# Reading a nanobody interface on a sulfur carrier protein

A lone phenylalanine is the only aromatic residue in this site on the molybdopterin synthase sulfur carrier subunit from Actinomycetota. It lies in a loop just ahead of an arginine and two acidic residues, with helical surface nearby. The binder was a 122-residue nanobody, numbered here sequentially along its chain, without an antibody numbering scheme.

Target sequence: MAKALVRLPVGIAGPEGPARLECEGRTVGDALAACVAGQPRLRTRIFREDGSVWVGIFVNGHNIRQGGGLDTPLRDGDEIRLLPPIAGG

Starting nanobody: QVQLQESGGGLVQAGDSLRLSCTTSGSISSSMRFGWFRQAPGEEREFGASIFFADFANYADSVKGRFTISRDNAKNTVYLQMNSLKAEDTAVYYCAADRAWFSSGESAYKYWGQGTQVTVSS

Backbone model:
């Protein structure tokens, strides 16, 4: 179990939601699940109905999509930054 | 590599309950998504239920309220509890899994079992 700092832009947290949360987990996925357990409104802001992720996720500045995805391991003090979906293509 | 094996199918009467099991081999993490799909004769395979992060479940409207997906990570097993079975639930039931966290839809499921037959008679 690692304590990670999750940074939430206003587009994800909402105008009155927290900009930062401490969430525990062995992996990015576990930590995000813990965040949602404590802040249930985040579920639909991070995950589609089928459980897929529609936000960008960076751990210590690295995009998890190009690495271990949600199985990316965490250490205490790691920073998880969420970014809103990028429009269009 | 993940391999899936369904069990627990059989012949039951309408109104009965049945629990399907999907035993997994390989490394299972809380971030894997598991799903149950079904295919009746002459029909396209359809989504039934999925489980993600253990706490998130999603169900097709046709089974919502009657079916419950769950998992036991210590046993590497995903379950589908089917209550109040109807004749139209007759199908081959498939367990499926994926690690395609950023892709949605049935096509994201990479790993599939061989299926188990469920037959509901009136």

All structures and binding effects described here were computed, and none was measured. In each round, substitutions were made in the template, meaning the best design so far, and the variant was compared with it.

## Round 1: R33D

R33D was predicted to weaken binding severely. Arg33, in the binder's CDR1, had formed a salt bridge with target Asp50 and a hydrogen bond to its backbone. With aspartate there, no reliable pose emerged. A negative charge facing the target's acidic Glu49 and Asp50 was probably repelled. The starting design remained the template.

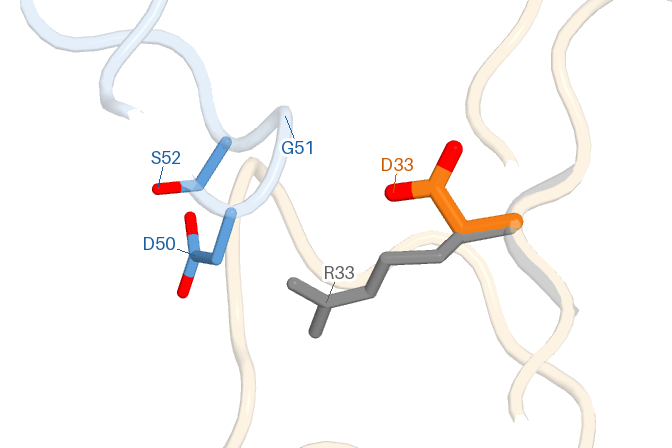
R33D near target Asp50, Gly51 and Ser52, with the variant laid onto the earlier pose, the old side chain gray, the new one orange and target residues blue. Throughout, dashed lines are the polar contacts of just the one model drawn; the text goes by what most predictions agree on, which may be fewer bonds.

## Round 2: A54L and G105S

When it came to A54L with G105S, predicted binding got better. In CDR2, Ala54 had made no lasting contact, whereas leucine lay against target Ala33, Val36 and Phe47 and hydrogen-bonded through its backbone to Arg43. In CDR3, Ser105 gave up the backbone hydrogen bond that glycine had made to target Asp50.

Binder Arg33 also lost its bonds to Asp50, so that salt bridge was evidently dispensable. Covering a hydrophobic patch with leucine is a plausible source of the gain, but neither substitution was tested alone. Both entered the template.

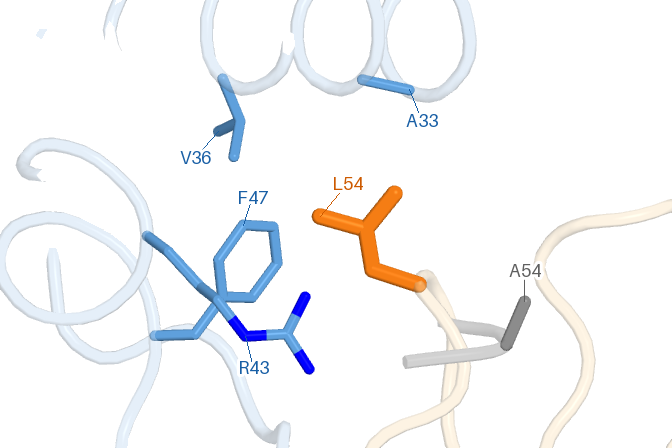
A54L beside target Ala33, Val36, Arg43 and Phe47, with the old binder laid onto the new pose.

## Round 3: L54D and N58R

The pair L54D and N58R underperformed the template in the predictions. Aspartate at binder position 54 held none of leucine's contacts, as might be expected of a charge offered to a greasy patch. Arg58, also in CDR2, still touched target Asp50 but lacked asparagine's hydrogen bond to its backbone. Binder Arg33 regained its salt bridge and Asp55 bonded to target Arg43, yet the pair was dropped.

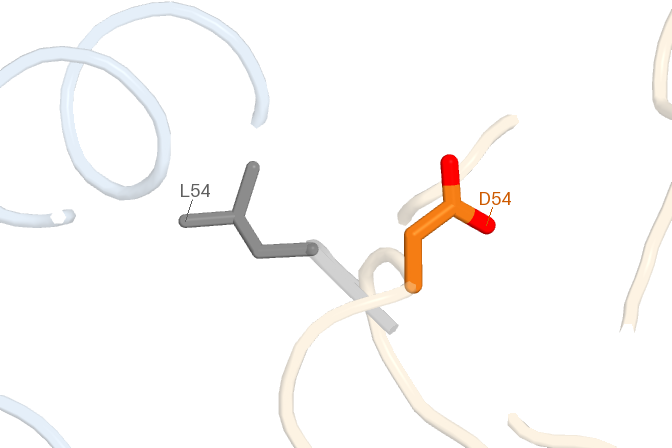
L54D with the old binder laid onto the new pose and no target residue near enough to draw.

## Round 4: F102M

F102M sharply weakened predicted binding. Phe102, in the binder's CDR3, had rested against target Val53, Ile64, Arg65 and Gly69, and the methionine variant could not be placed with confidence. Methionine is hydrophobic too, so this spot may need the broad, rigid face of a ring. Phenylalanine stayed.

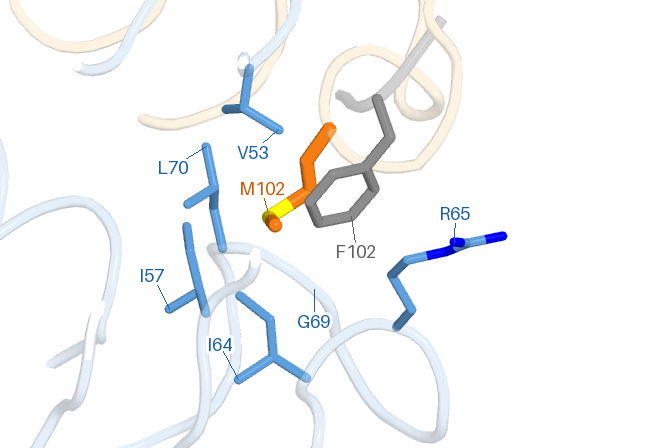
F102M among target Val53, Ile64, Arg65 and Gly69.

## Round 5: W101V

With W101V, modelled binding got much worse. The tryptophan in CDR3 had covered target Gly68, Gly69, Leu70 and Asp71. Valine kept the backbone-to-backbone hydrogen bond with target Val53, but of that stretch it reached only Leu70.

Binder residues 30, 54 and 58 lost hydrogen bonds as well, although the Arg33 salt bridge returned. Glycines leave backbone exposed for a flat ring to lie on, and valine was probably too small to do the same. Tryptophan was retained.

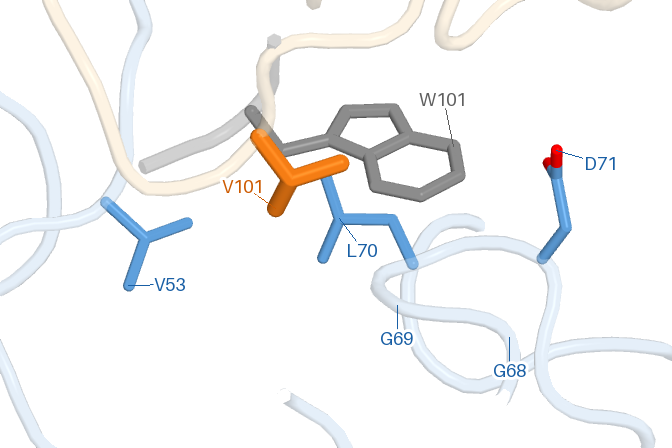
W101V beside target Val53 and the stretch from Gly68 to Asp71.

## Round 6: N58Y

N58Y was predicted to fall short of the template. Binder Asn58 had sat against target Asp50 and hydrogen-bonded to its backbone, while tyrosine only grazed Glu49 and Asp50. The bond from binder Leu54 to target Arg43 also disappeared. A short amide seemed to fit here better than either tyrosine or the earlier arginine, and it was kept.

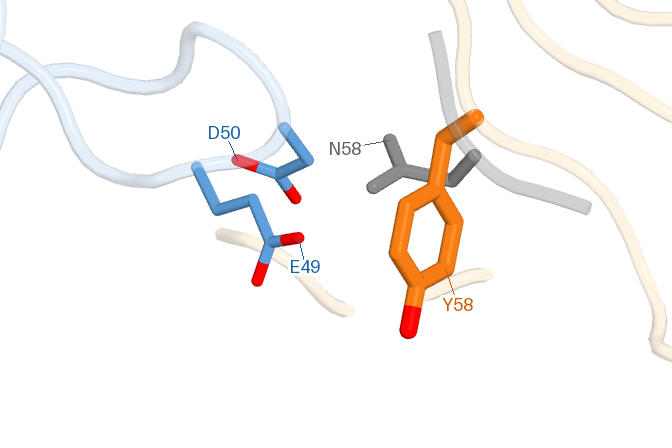
N58Y next to target Glu49 and Asp50.

## Round 7: F102Y

F102Y was computed to weaken binding greatly. The binder's phenylalanine had nestled among target Val53, Ile64, Arg65 and Gly69, but tyrosine yielded no trustworthy pose. A ring alone was therefore not enough. The added hydroxyl may have been crowded, or buried without a partner. The template was unchanged.

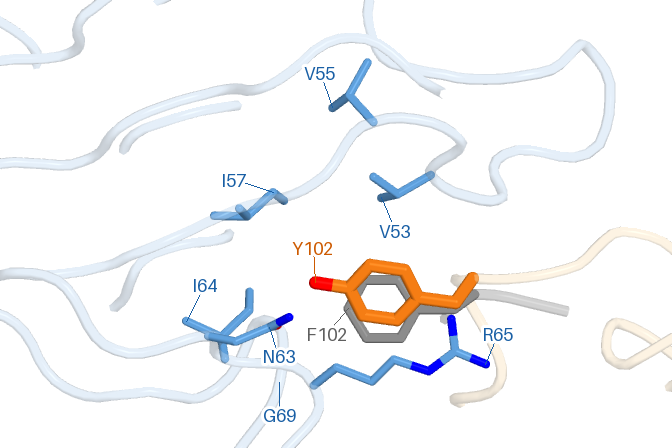
F102Y among target Val53, Ile64, Arg65 and Gly69.

## Round 8: E106R

In the case of E106R, predicted binding got better. Neither glutamate nor arginine at this CDR3 position made a stable contact with the target, so the contacts do not explain the gain. One possibility is that a more positive binder suited a site rich in acidic residues. Arg106 joined the template.

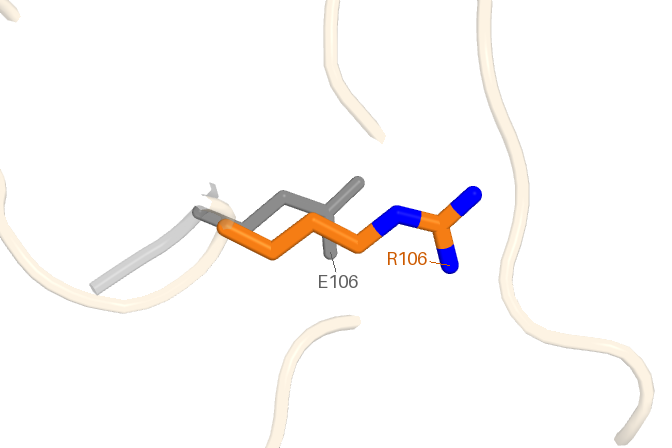
E106R, with no target residue close enough to be shown.

## Round 9: F52D and F102Y

Together, F52D and F102Y fell far below the template in the predictions. Binder Phe52, in CDR2, had lain along target Asp50, Gly51 and Ser52, and Phe102 against Val53, Ile64 and Arg65. The variant had no dependable pose. Aspartate beside Asp50 looks unfavorable, but F102Y had been this damaging alone, so the cost of F52D is unknown. Neither was kept.

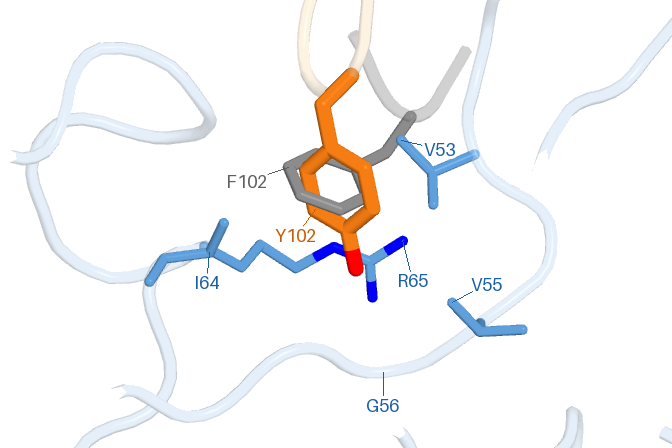
F102Y near target Val53, Ile64 and Arg65.

## Round 10: F52Q and F102M

F52Q with F102M was predicted to weaken binding drastically. The same two binder rings were removed, one from the target's Asp50 loop and one from the surface around Ile64, and again no convincing pose was found. Since F102M had done this by itself, the round said little about glutamine at position 52. Both were discarded.

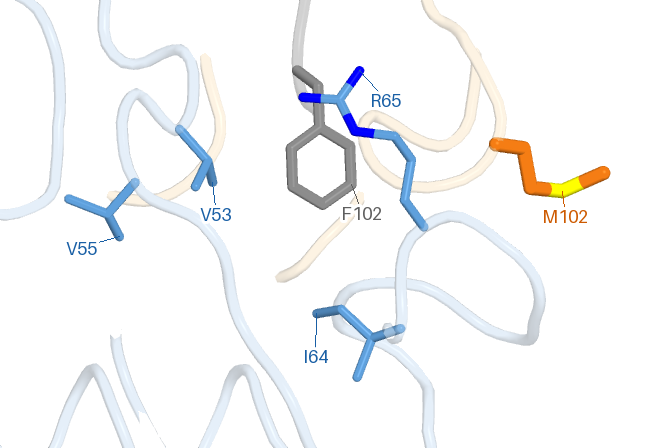
F102M near target Val53, Ile64 and Arg65, with the variant laid onto the earlier pose.

## Round 11: S29G and L54F

As for S29G with L54F, modelled binding got far worse. In CDR1, Ser29 had hydrogen-bonded to target Asp71, which glycine, lacking a hydroxyl, hardly reached. Phe54 kept none of leucine's contacts with target Ala33, Val36, Phe47 and Arg43.

Nearby, binder Phe56 came away from target Glu49 and Asp50, and Phe52 picked up Leu70, suggesting that CDR2 had shifted. Either substitution could have been responsible, and neither was carried forward.

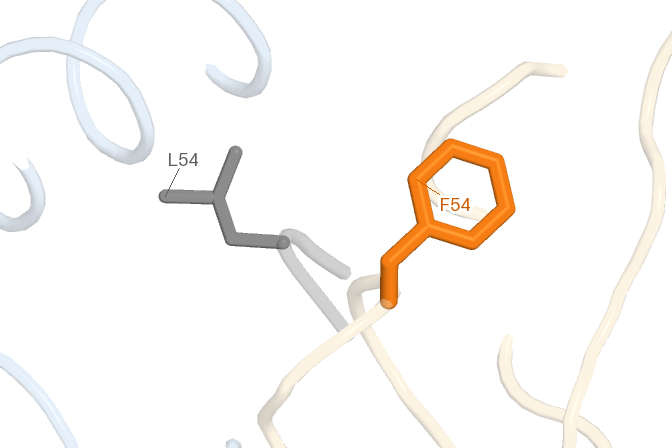
L54F with the old binder laid onto the new pose and no target residue within drawing range.

## Round 12: S31T

S31T roughly matched the template in predicted binding. Like serine, threonine at this CDR1 position touched target Leu70 and hydrogen-bonded to Asp71. The shared hydroxyl probably did the work, with no evident benefit from the extra methyl group. Elsewhere, binder Leu54 lost contact with target Val36. Serine stayed in the template.

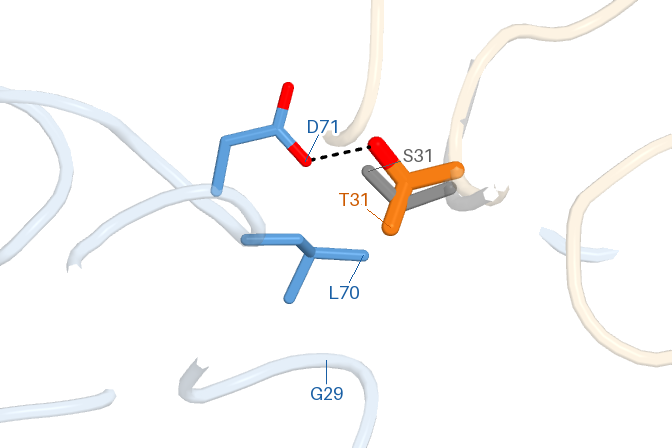
S31T beside target Gly29, Leu70 and Asp71.

## Round 13: F53I

F53I weakened predicted binding. Phe53, in the binder's CDR2, had spanned target Gly29 and Ala33 in a helix and Phe47 and Leu70 in the loops. Isoleucine reached only Gly29 and Phe47. The smaller, branched side chain apparently could not bridge the whole hydrophobic patch, and phenylalanine was retained.

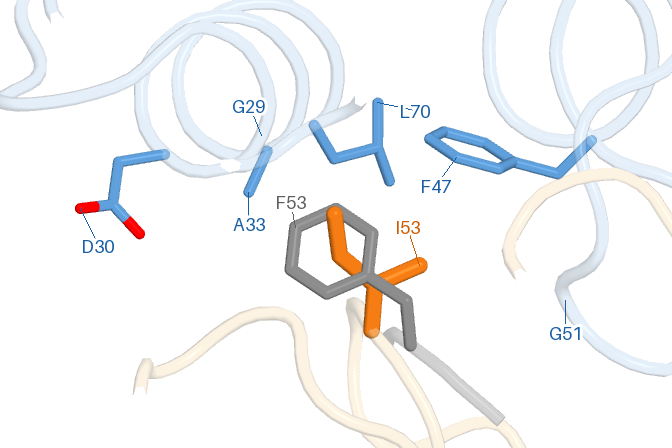
F53I among target Gly29, Ala33, Phe47 and Leu70.

## Round 14: F52R

When F52R was tried, binding was predicted to get better. Binder Phe52 had simply rested on target Asp50, Gly51 and Ser52. Arginine kept the contacts with Gly51 and Ser52 and made a hydrogen bond to the Asp50 backbone. A long, positive hydrogen-bond donor plausibly suits this acidic loop better than a nonpolar ring, although no salt bridge was seen. Arg52 entered the template.

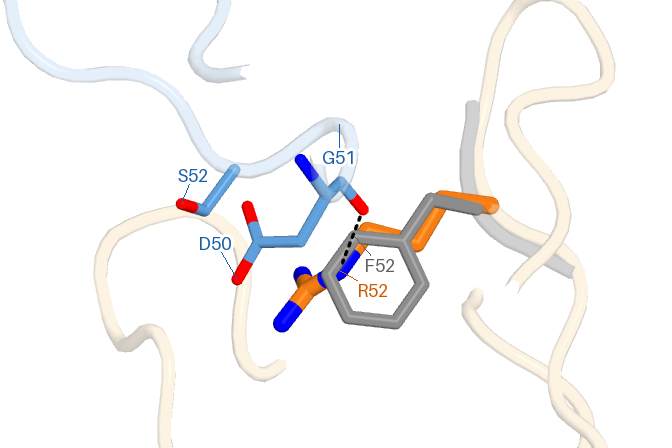
F52R against target Asp50, Gly51 and Ser52.

## Round 15: F102D

F102D underperformed the template by a wide predicted margin. Binder Phe102 had contacted target Val53, Ile64, Arg65 and Gly69 and made a backbone hydrogen bond to Arg48. Aspartate traded all of this for a salt bridge with Arg65.

Binder Trp101 still touched target Val53 but lost its backbone bond to it. Binder Arg99 lost a salt bridge with target Asp71, and Asn58 no longer leaned on Asp50. The new ion pair apparently could not replace a well-fitted nonpolar ring, and it was not adopted.

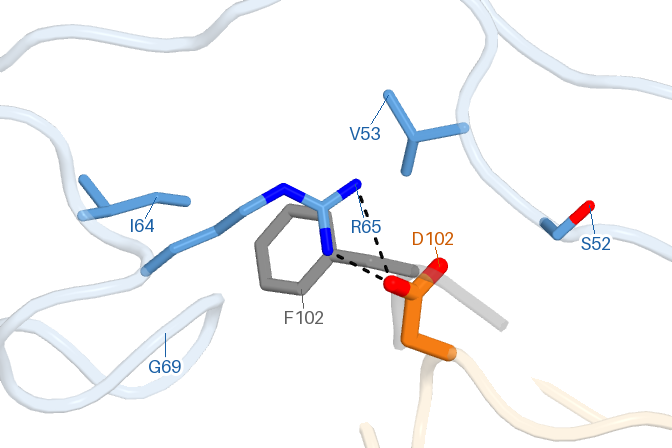
F102D near target Val53, Ile64, Arg65 and Gly69.

## Round 16: L54F and F56M

L54F with F56M was predicted to weaken binding heavily. This time binder Phe54 did lie against target Ala33, Val36, Arg43 and Phe47, though without leucine's backbone bond to Arg43. Its CDR2 neighbor Phe56 had covered target Arg43, Phe47, Glu49, Asp50 and Gly51, of which methionine kept only Arg43 and Gly51.

The lost ring at 56 may have mattered, but L54F had now appeared in two poor variants, and the effects could not be separated. The template stood.

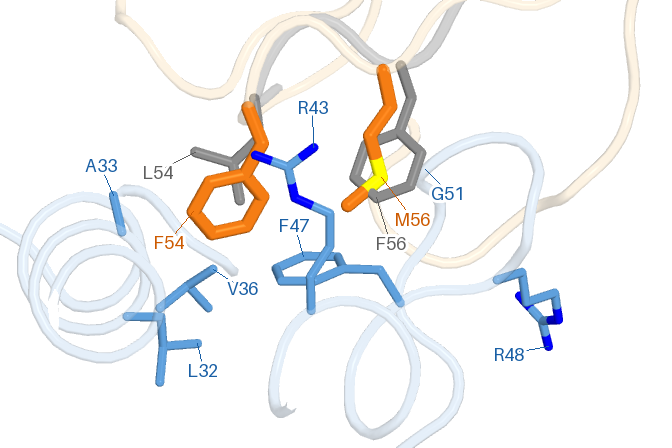
L54F and F56M near target Ala33, Val36, Arg43, Phe47 and Gly51.

## Round 17: S30I and F102D

With S30I and F102D, computed binding got much worse. In CDR1, Ser30 had only brushed target Asp30, and isoleucine settled against Gly29. Binder Asp102 again exchanged the phenylalanine's contacts for a salt bridge with target Arg65.

Binder Trp101 gained contact with target Val53 but left Gly68 and Asp71, and Ser104 lost a hydrogen bond to Asp50. F102D alone had caused a large drop, so the effect of S30I remained unclear. Both were set aside.

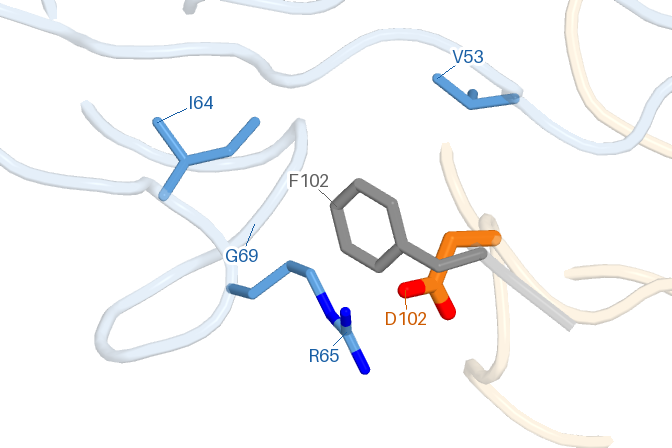
F102D beside target Val53, Ile64, Arg65 and Gly69.

## What the target asks of a binder

The best design was the template from round 14, carrying F52R, A54L, G105S and E106R. It was predicted to bind far better than the starting nanobody, with a confidently modelled interface.

Final nanobody: QVQLQESGGGLVQAGDSLRLSCTTSGSISSSMRFGWFRQAPGEEREFGASIRFLDFANYADSVKGRFTISRDNAKNTVYLQMNSLKAEDTAVYYCAADRAWFSSSRSAYKYWGQGTQVTVSS

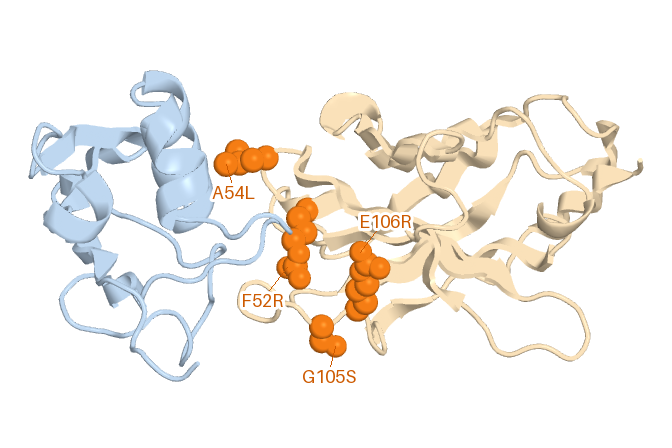
The final complex, with the target pale blue, the binder pale orange and the side chains that differ from the start as orange spheres.

The predictions favored two large rings in the binder's CDR3: Trp101 across target Gly68 to Asp71, and Phe102 against Val53, Ile64 and Arg65. In CDR2, they favored Phe53 on the hydrophobic patch around target Phe47. Leu54 and Phe56 shared that patch, though the evidence for each came only from paired substitutions.

Around this core, the modelled interface used polar groups to meet the target's acids. Binder Arg52 and Asn58 bonded to the backbone of target Asp50, and Ser104 to Asp50 and Ser52. Target Asp71 was held by binder Arg99, Ser29 and a small hydroxyl side chain at 31, where serine and threonine served about equally. Arginine was also preferred to glutamate at binder position 106, without direct contact.

The predictions argued against aspartate at binder position 33, tyrosine at 58, and smaller aliphatic side chains at 53 or 101. Most consistently, they argued against replacing Phe102, where methionine, tyrosine and aspartate each brought a large loss.